The target was a STAS domain-containing protein from Marinomonas, possibly a single domain of a larger protein. Its binding site spanned several strands, the neighbouring helices and loops, and the C-terminal tail.

Target sequence: MSYVEIYDDLIKVKLFGVVNRFDDYTLEFLSDMKVSKIEFDFKNAETIDSYFVGLFFMLYTKGTISFDFYRVNNYCRDVLDMACVYQLVNY

Starting antibody Fv: VH: EVQLVESGGGLVQPKGSLKLSCAASGFTLSHYGMNWVRQAPGKGLEWVARIRIDRGEIVTYYADSVKDRFTISRDDSQSMLYLQMNNLKTEDTAMYYCVRGFLDYWGQGTSVTVSS VL: DIQMTQSPASLSASVGETVTITCRASGNIYSTLAWFQQKQGKSPQLLVYNADDLEDGVPSRFSGSGSGTQYSLKINSLQPEDFGSYYCQHASREPWTFGGGTKLEIK

Predicted structure:
């Protein structure tokens, strides 16, 4: 699933395994936070789906957050590419 | 096969200009952030510039040593990365590397010598 | 800007020995630290990213560790092909910076 590391104005969201759900604490935390940057770390992610893509777009529409996607594997890249995420963030 | 091939290096006088090119193949350039990294003869590595998309916009970053003198740019339709170097100084003498993403693939480098 | 202080600047070791190279950041880099190997006359190659994650194809005798401002690269059971220069680098925020490098000589 995922867990979050918090540093000043940076949030690191580490993804692991099958990423098809975030717990309510993670969703509420990410929705309410006042940070300038979120870094999604895909090192341990096996797969993502439209649930992750939906979360990304929700955060993106807040309009104030910079994003980096770190170490995206080929499977997750295929999902992000199909959703055209590359137009908004390089990965 | 991922490849990054730099060109355009050479000998140039101080205060001169030079434009480096990097031809990318084996991957879709427009999906990646890209960098220039340099290494002066016998010295360590110095990150020079980064270009990427963030929030749907092109964003560029520079080392303080080159800010306002160097410009990184890209032509994704031709799979090219560029570094325009103006007002060159002797301390800009280095091997210049084209480097992908979070520095996971490096080109072979192109040599720039700034000398009177 | 974050500065990286790398030590030692040079070191000599025999095949089979274990060595450790260290890097200190002037501020928090959030474990966004990479290690590179550069052999004479060649481009650098990524060994470790995110402080402790090995790049694909890197032998398991290499390991990274650390957090906050203190990081290390450990090479167990040195092999002849391990000689060269090693650099740490942070990517926490721009400008990205490298450590000064460590020249590893095998005896």
């Amino acid at each position: 699933m995922s867990y979050v590391e918090i540093y000043d104005d940076l949030i690191k969201v580490k993804l692991f395994g099958v990423v098809n759900r975030f717990d309510d604490y993670t969703l509420e935390f990410l929705s309410d936070m006042k940070v300038s940057k979120i870094e999604f770390d895909f090192k341990n992610a096996e797969t993502i789906d439209s649930y992750f893509v939906g979360l990304f777009f929700m955060l993106y529409t807040k309009g104030t957050i910079s994003f980096d996607f770190y170490r995206v594997n080929n499977y997750c890249r295929d999902v992000l590419d199909m959703a055209c995420v590359y137009q908004l963030v390089n990965y | 096969e991922v490849q990054l091939v730099e060109s355009g290096g050479g000998l140039v006088q101080p205060k001169g200009s030079l434009k480096l090119s990097c031809a990318a193949s084996g991957f879709t350039l427009s999906h990646y952030g890209m960098n220039w990294v340099r290494q002066a003869p016998g010295k360590g590595l110095e990150w020079v510039a980064r270009i990427r998309i963030d929030r749907g916009e092109i964003v560029t970053y520079y080392a303080d040593s080159v800010k306002d003198r160097f410009t990184i740019s890209r032509d994704d339709s031709q799979s090219m990365l560029y570094l325009q170097m103006n007002n060159l100084k002797t301390e800009d003498t280095a091997m210049y590397y084209c480097v992908r993403g979070f520095l996971d693939y490096w080109g072979q480098g192109t040599s720039v010598t700034v000398s009177s | 800007d974050i500065q990286m202080t790398q030590s030692p600047a040079s070191l000599s070791a025999s095949v089979g020995e274990t060595v450790t190279i260290t890097c200190r950041a002037s501020g928090n880099i959030y474990s966004t630290l990479a290690w590179f190997q550069q052999k004479q006359g060649k481009s650098p190659q990524l060994l470790v990213y995110n402080a402790d994650d090995l790049e694909d194809g890197v032998p398991s005798r290499f390991s990274g560790s650390g957090s906050g401002t203190q990081y290390s690269l450990k090479i167990n059971s040195l092999q002849p092909e391990d000689f060269g220069s090693y650099y740490c680098q942070h990517a926490s925020r721009e400008p990205w910076t490298f450590g000064g490098g460590t020249k590893l000589e095998i005896k």

All structures and binding outcomes described here were computed, not measured. Numbering is sequential along each chain. Antibody residues are marked HC (heavy chain) or LC (light chain), and unmarked residues belong to the target. Each trial was compared with the template, the best design up to that point.

Trial 1 combined HC G56L and LC S31H. HC Gly56, in CDR-H2, hydrogen-bonded backbone to backbone with Leu88, while LC Ser31 grazed Lys12. In silico, the pair lowered predicted affinity. The leucine packed against Leu88 but lost the hydrogen bond, and the histidine only brushed Glu5 and Tyr7. The lost bond may have mattered, although either substitution could have been responsible.

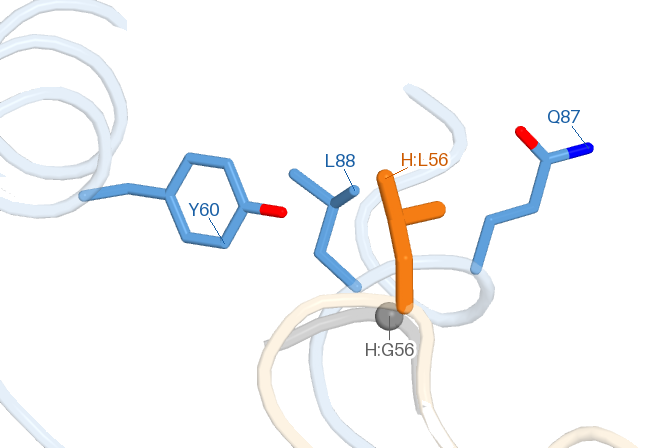
HC G56L beside Tyr60, Gln87 and Leu88, with the old side chain gray, the new one orange and target residues blue. In every panel, a dashed line is a polar contact in that particular model; only those that persist from model to model count as bonds in the text.

Trial 2 made HC R52L and HC D54S. Both original CDR-H2 residues hydrogen-bonded to Ser66 and the Phe67 backbone, and HC Arg52 formed a salt bridge with Asp68. This variant was predicted to bind far more weakly than the template. Neither replacement kept these contacts, and the HC Arg50 bridge to Asp68 also disappeared. Removing polar partners from this strand probably explained the loss.

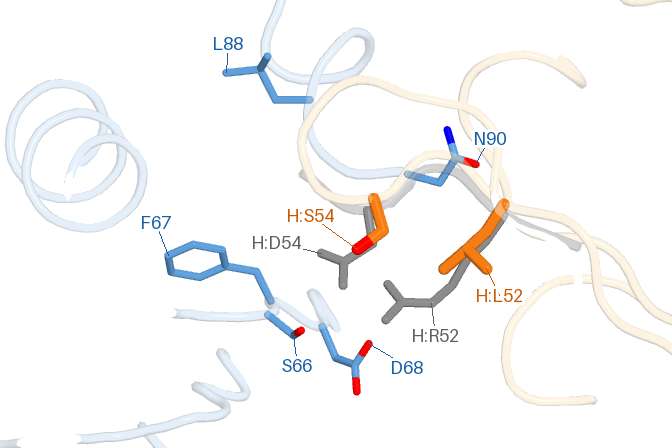
HC R52L and HC D54S with Ser66, Phe67 and Asp68.

Trial 3 tested HC Y32Q in CDR-H1, where the tyrosine packed against and hydrogen-bonded to Arg77. Binding held steady in the model. Glutamine made only glancing contacts, while framework HC Arg74 gained a hydrogen bond to Asn90. The aromatic ring was apparently dispensable.

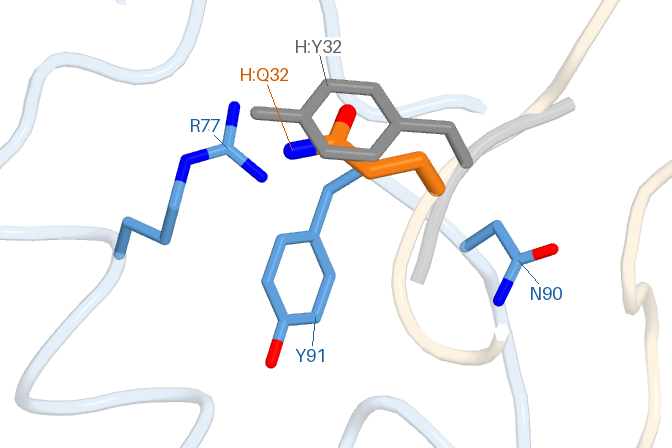
HC Y32Q near Arg77, Asn90 and Tyr91.

Trial 4 paired HC D54E with LC N50G. HC Asp54 contacted Ser66 and Phe67, while LC Asn50, in CDR-L2, hydrogen-bonded to Lys12 and Asp41 and packed on Tyr70. The pair appeared neutral for predicted binding. Glutamate barely reached Ser66, and glycine offered just a backbone hydrogen bond to Tyr70. A new salt bridge from LC Asp52 to Lys43 may have compensated.

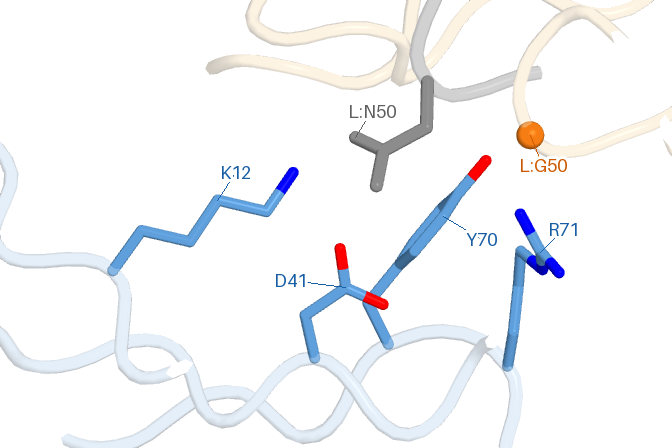
LC N50G with Lys12, Asp41 and Tyr70.

Trial 5 introduced HC Y32I and LC Y30T. The HC tyrosine engaged Arg77; the LC tyrosine, in CDR-L1, packed on Tyr7 and Leu10 and bonded to Lys12 through its backbone. The modelled interface became neither stronger nor weaker. Isoleucine still packed on Arg77, and threonine kept the LC contacts, suggesting that neither position needed a large ring.

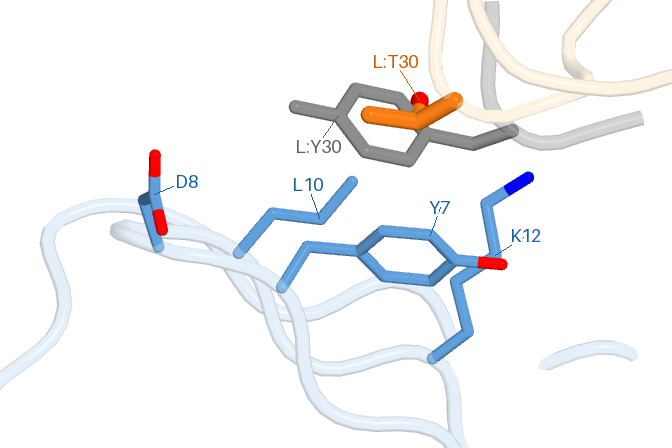
LC Y30T beside Tyr7, Leu10 and Lys12.

Trial 6 combined HC I53Y and LC N50M. HC Ile53 packed on Leu88 and Asn90 and paired with the Asn90 backbone, while LC Asn50 contacted Lys12, Asp41 and Tyr70. The change seemed to hurt predicted binding. Tyrosine lost the Leu88 packing and backbone pairing, methionine retained only Tyr70, and HC Arg55 let go of Tyr60 and Gly63. Since LC position 50 had tolerated glycine, the bulky tyrosine was a plausible, though unisolated, cause.

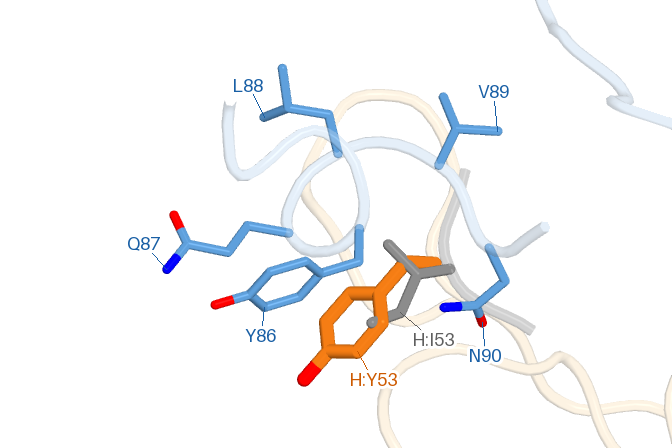
HC I53Y with Leu88, Val89 and Asn90.

Trial 7 made HC Y32S and LC Y30N, replacing the tyrosine against Arg77 and the one against Tyr7 and Leu10. In silico, the pair raised predicted affinity, and both substitutions entered the template. Serine touched Arg77 only lightly, asparagine preserved the LC contacts, and HC Ile53 gained packing on Val89. However, HC Arg100 now lay near the like-charged Arg77. These contacts did not clearly explain the gain.

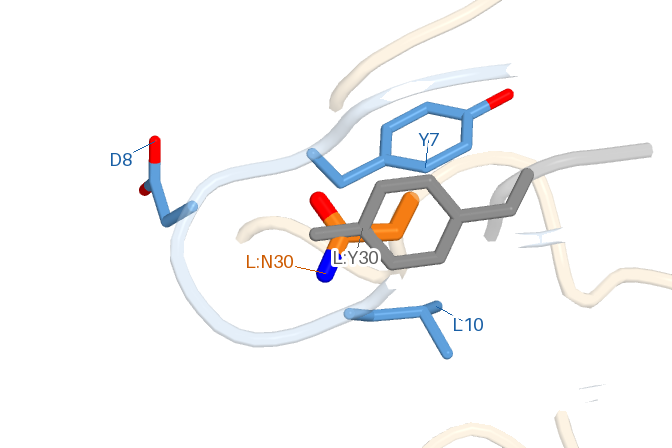
LC Y30N beside Tyr7, Asp8 and Leu10.

Trial 8 tested HC H31R. In the template, this CDR-H1 histidine hydrogen-bonded to Asp81, packed on Asp81 and Tyr86, and used its backbone to bind Asn90 and Tyr91. The variant was a weaker predicted binder. Arginine formed a salt bridge with Asp81 but lost the packing on it and the bond to Asn90. The compact ring probably fitted better than a long, flexible cation.

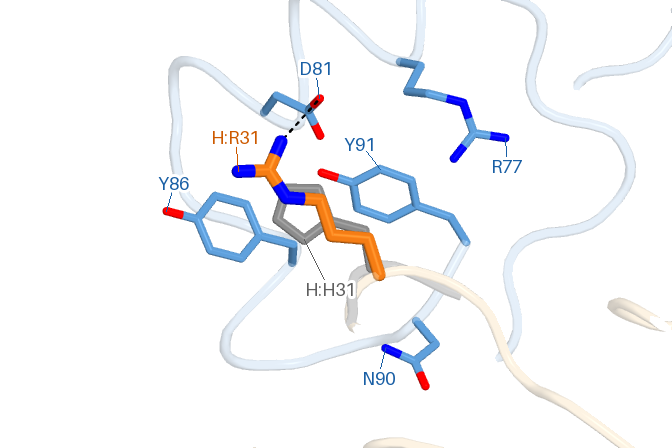
HC H31R with Asp81, Tyr86, Asn90 and Tyr91.

Trial 9 paired HC G33A with HC F102H. The glycine now only grazed Asn90, and the CDR-H3 phenylalanine packed on Asp68 and Tyr70. Binding rose in the model, and both substitutions were carried forward. The contacts were unchanged, leaving the reason uncertain. Alanine may have stiffened its loop, or histidine may have offered a more polar ring beside the acidic Asp68.

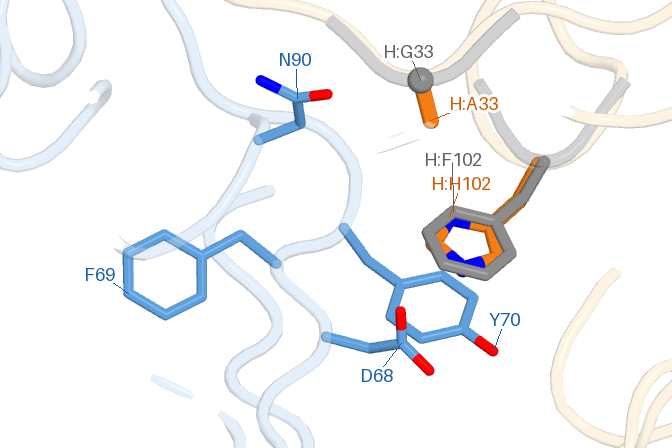
HC F102H and HC G33A with Asp68, Tyr70 and Asn90.

Trial 10 introduced LC S31T and LC N50D, at positions that both hydrogen-bonded to Lys12. The effect on computed binding appeared neutral. Threonine bonded to Tyr7 and Lys12, while aspartate formed salt bridges with Lys12 and Lys14 but also approached Glu5 and Glu39. Attraction and repulsion probably cancelled on this patch of mixed charge.

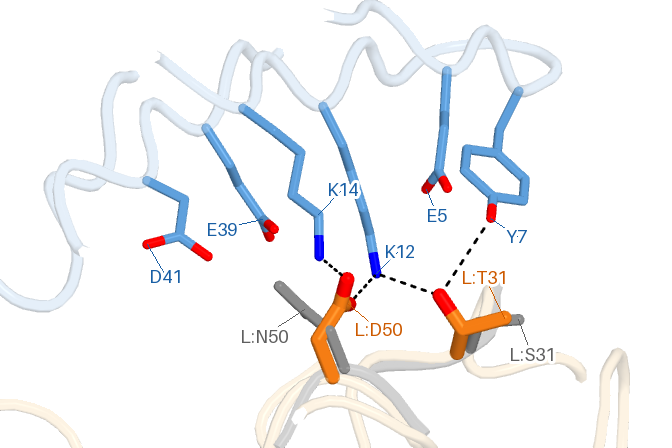
LC N50D and LC S31T with Glu5, Tyr7, Lys12, Lys14 and Glu39.

Trial 11 tested LC D56V, at a CDR-L2 position that scarcely reached Lys43. The predicted interface was neither strengthened nor weakened. Valine remained just as peripheral, which probably explained why the charge made little difference.

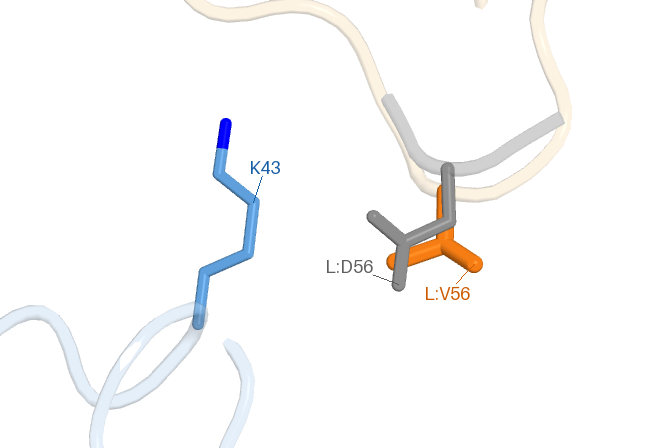
LC D56V near Lys43.

Trial 12 combined HC H102P and LC N30Y. The histidine packed on Asp68 and Tyr70, and the asparagine contacted Tyr7, Leu10 and Lys12. The change seemed to hurt predicted binding severely. The restored tyrosine kept its position's contacts and added a hydrogen bond to Asp8. Proline, however, lost Asp68, and HC Asp104 lost its salt bridge to Arg71. Distortion of CDR-H3 was a likely cause, although the pair was not separated.

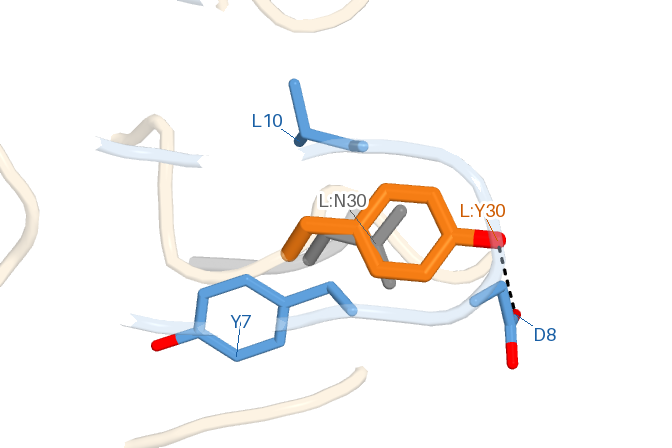
LC N30Y beside Tyr7, Asp8 and Leu10.

Trial 13 made HC I53V and HC G56D. The isoleucine lay along Leu88, Val89 and Asn90, and the glycine paired with the Leu88 backbone. In silico, expected affinity was essentially unaltered. Valine preserved the isoleucine's contacts, and aspartate packed on Leu88 while keeping the backbone bond that leucine had lost in trial 1. Side chains here seemed acceptable provided the backbone pairing survived.

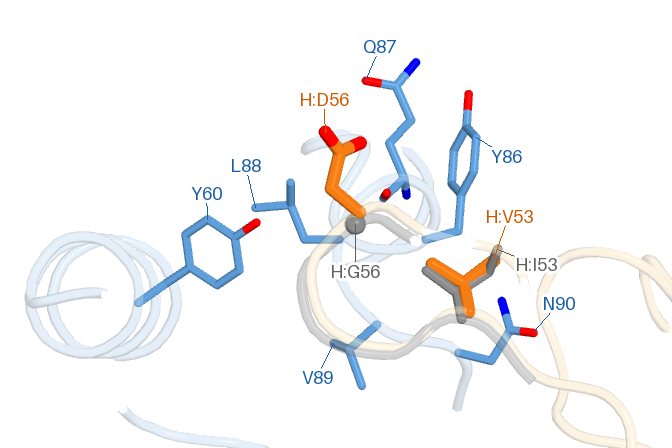
HC I53V and HC G56D with Leu88, Val89 and Asn90.

Trial 14 tested HC G101E, at a CDR-H3 position with no stable target contact. The variant was a stronger predicted binder and became the template. Glutamate formed a salt bridge with Arg77 and packed on Tyr91. HC Ala33 also paired with the Tyr91 backbone, and HC His102 bonded to the Phe69 backbone. The acid probably both anchored the loop and eased the repulsion between HC Arg100 and Arg77.

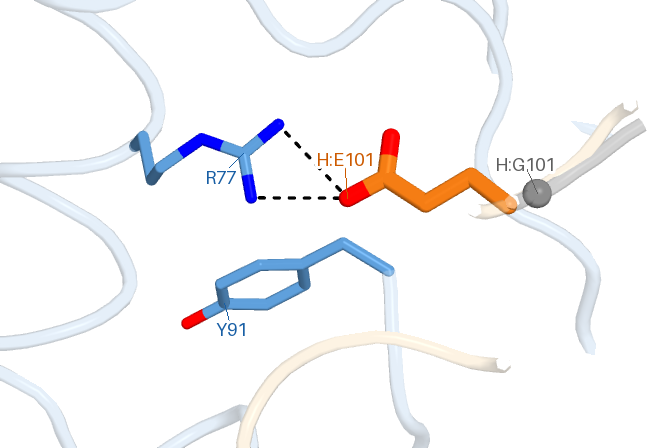
HC G101E with Arg77 and Tyr91.

Trial 15 tested HC H102V, replacing the histidine that packed on Asp68 and Tyr70 and bonded to Phe69. Binding dropped sharply in the model. Valine retained only Tyr70. The HC Glu101 salt bridge was also lost, as were the backbone pairings of HC Ala33 with Tyr91 and HC Ile53 with Asn90. Like proline, valine lacked a flat ring, which apparently helped to seat the surrounding loops.

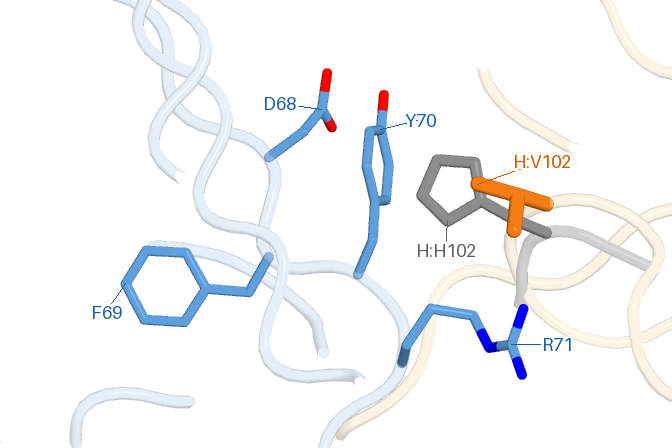
HC H102V with Asp68, Phe69 and Tyr70.

Trial 16 tested HC S30T in CDR-H1, where serine bonded to Asn90 through its backbone. The substitution appeared neutral for predicted binding. Threonine kept the bond, presumably because it did not depend on the side chain.

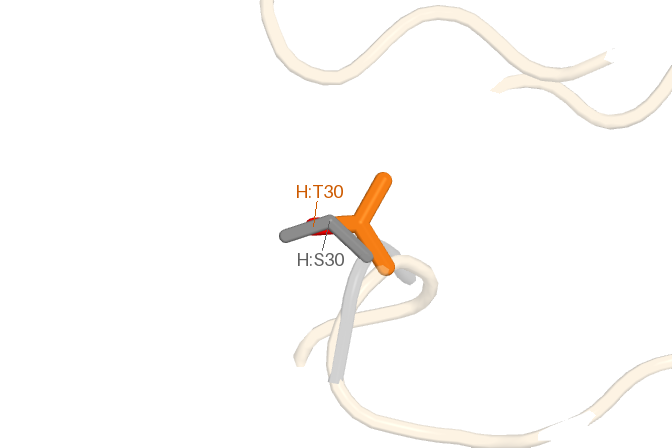
HC S30T, with no target residue close enough to be drawn.

The best design was the template from trial 14, carrying HC Y32S, G33A, G101E and F102H, and LC Y30N. Its interface was modelled with confidence, and it was predicted to bind far better than the starting antibody.

Final design: VH: EVQLVESGGGLVQPKGSLKLSCAASGFTLSHSAMNWVRQAPGKGLEWVARIRIDRGEIVTYYADSVKDRFTISRDDSQSMLYLQMNNLKTEDTAMYYCVREHLDYWGQGTSVTVSS VL: DIQMTQSPASLSASVGETVTITCRASGNINSTLAWFQQKQGKSPQLLVYNADDLEDGVPSRFSGSGSGTQYSLKINSLQPEDFGSYYCQHASREPWTFGGGTKLEIK

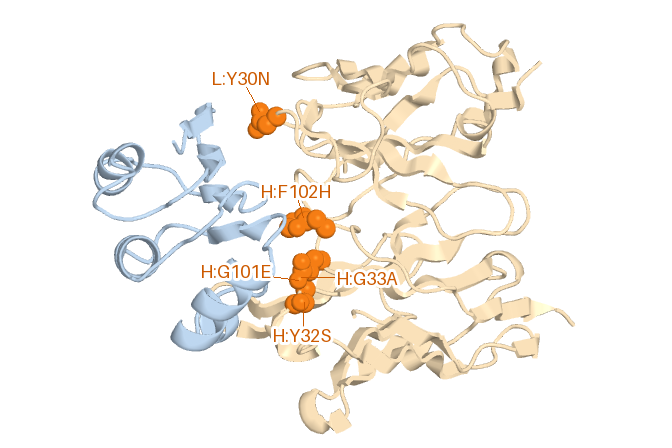
The final complex, with the target pale blue, the antibody pale orange and side chains that differ from the start as orange spheres.

Overall, the predictions favored an acidic residue at HC 101 facing Arg77 and a flat ring at HC 102 over Asp68 and Tyr70, with histidine in the best design. They supported keeping histidine at HC 31 beside Asp81 and Tyr86, arginine at HC 52 against Asp68, and isoleucine or valine at HC 53. These positions accompanied backbone hydrogen bonds from CDR-H1 and CDR-H2 to the target's tail, from Leu88 to Tyr91. Small polar residues at HC 32 and LC 30 were favored as a pair, as was HC Ala33 together with HC His102.

The predictions argued against valine or proline at HC 102, arginine at HC 31, stripping the charges from HC 52 and 54 together and, less certainly, bulky residues that broke backbone pairing at HC 53 or 56. Added charge was favored opposite Arg77, but brought no predicted gain where the target's acids and bases lay side by side.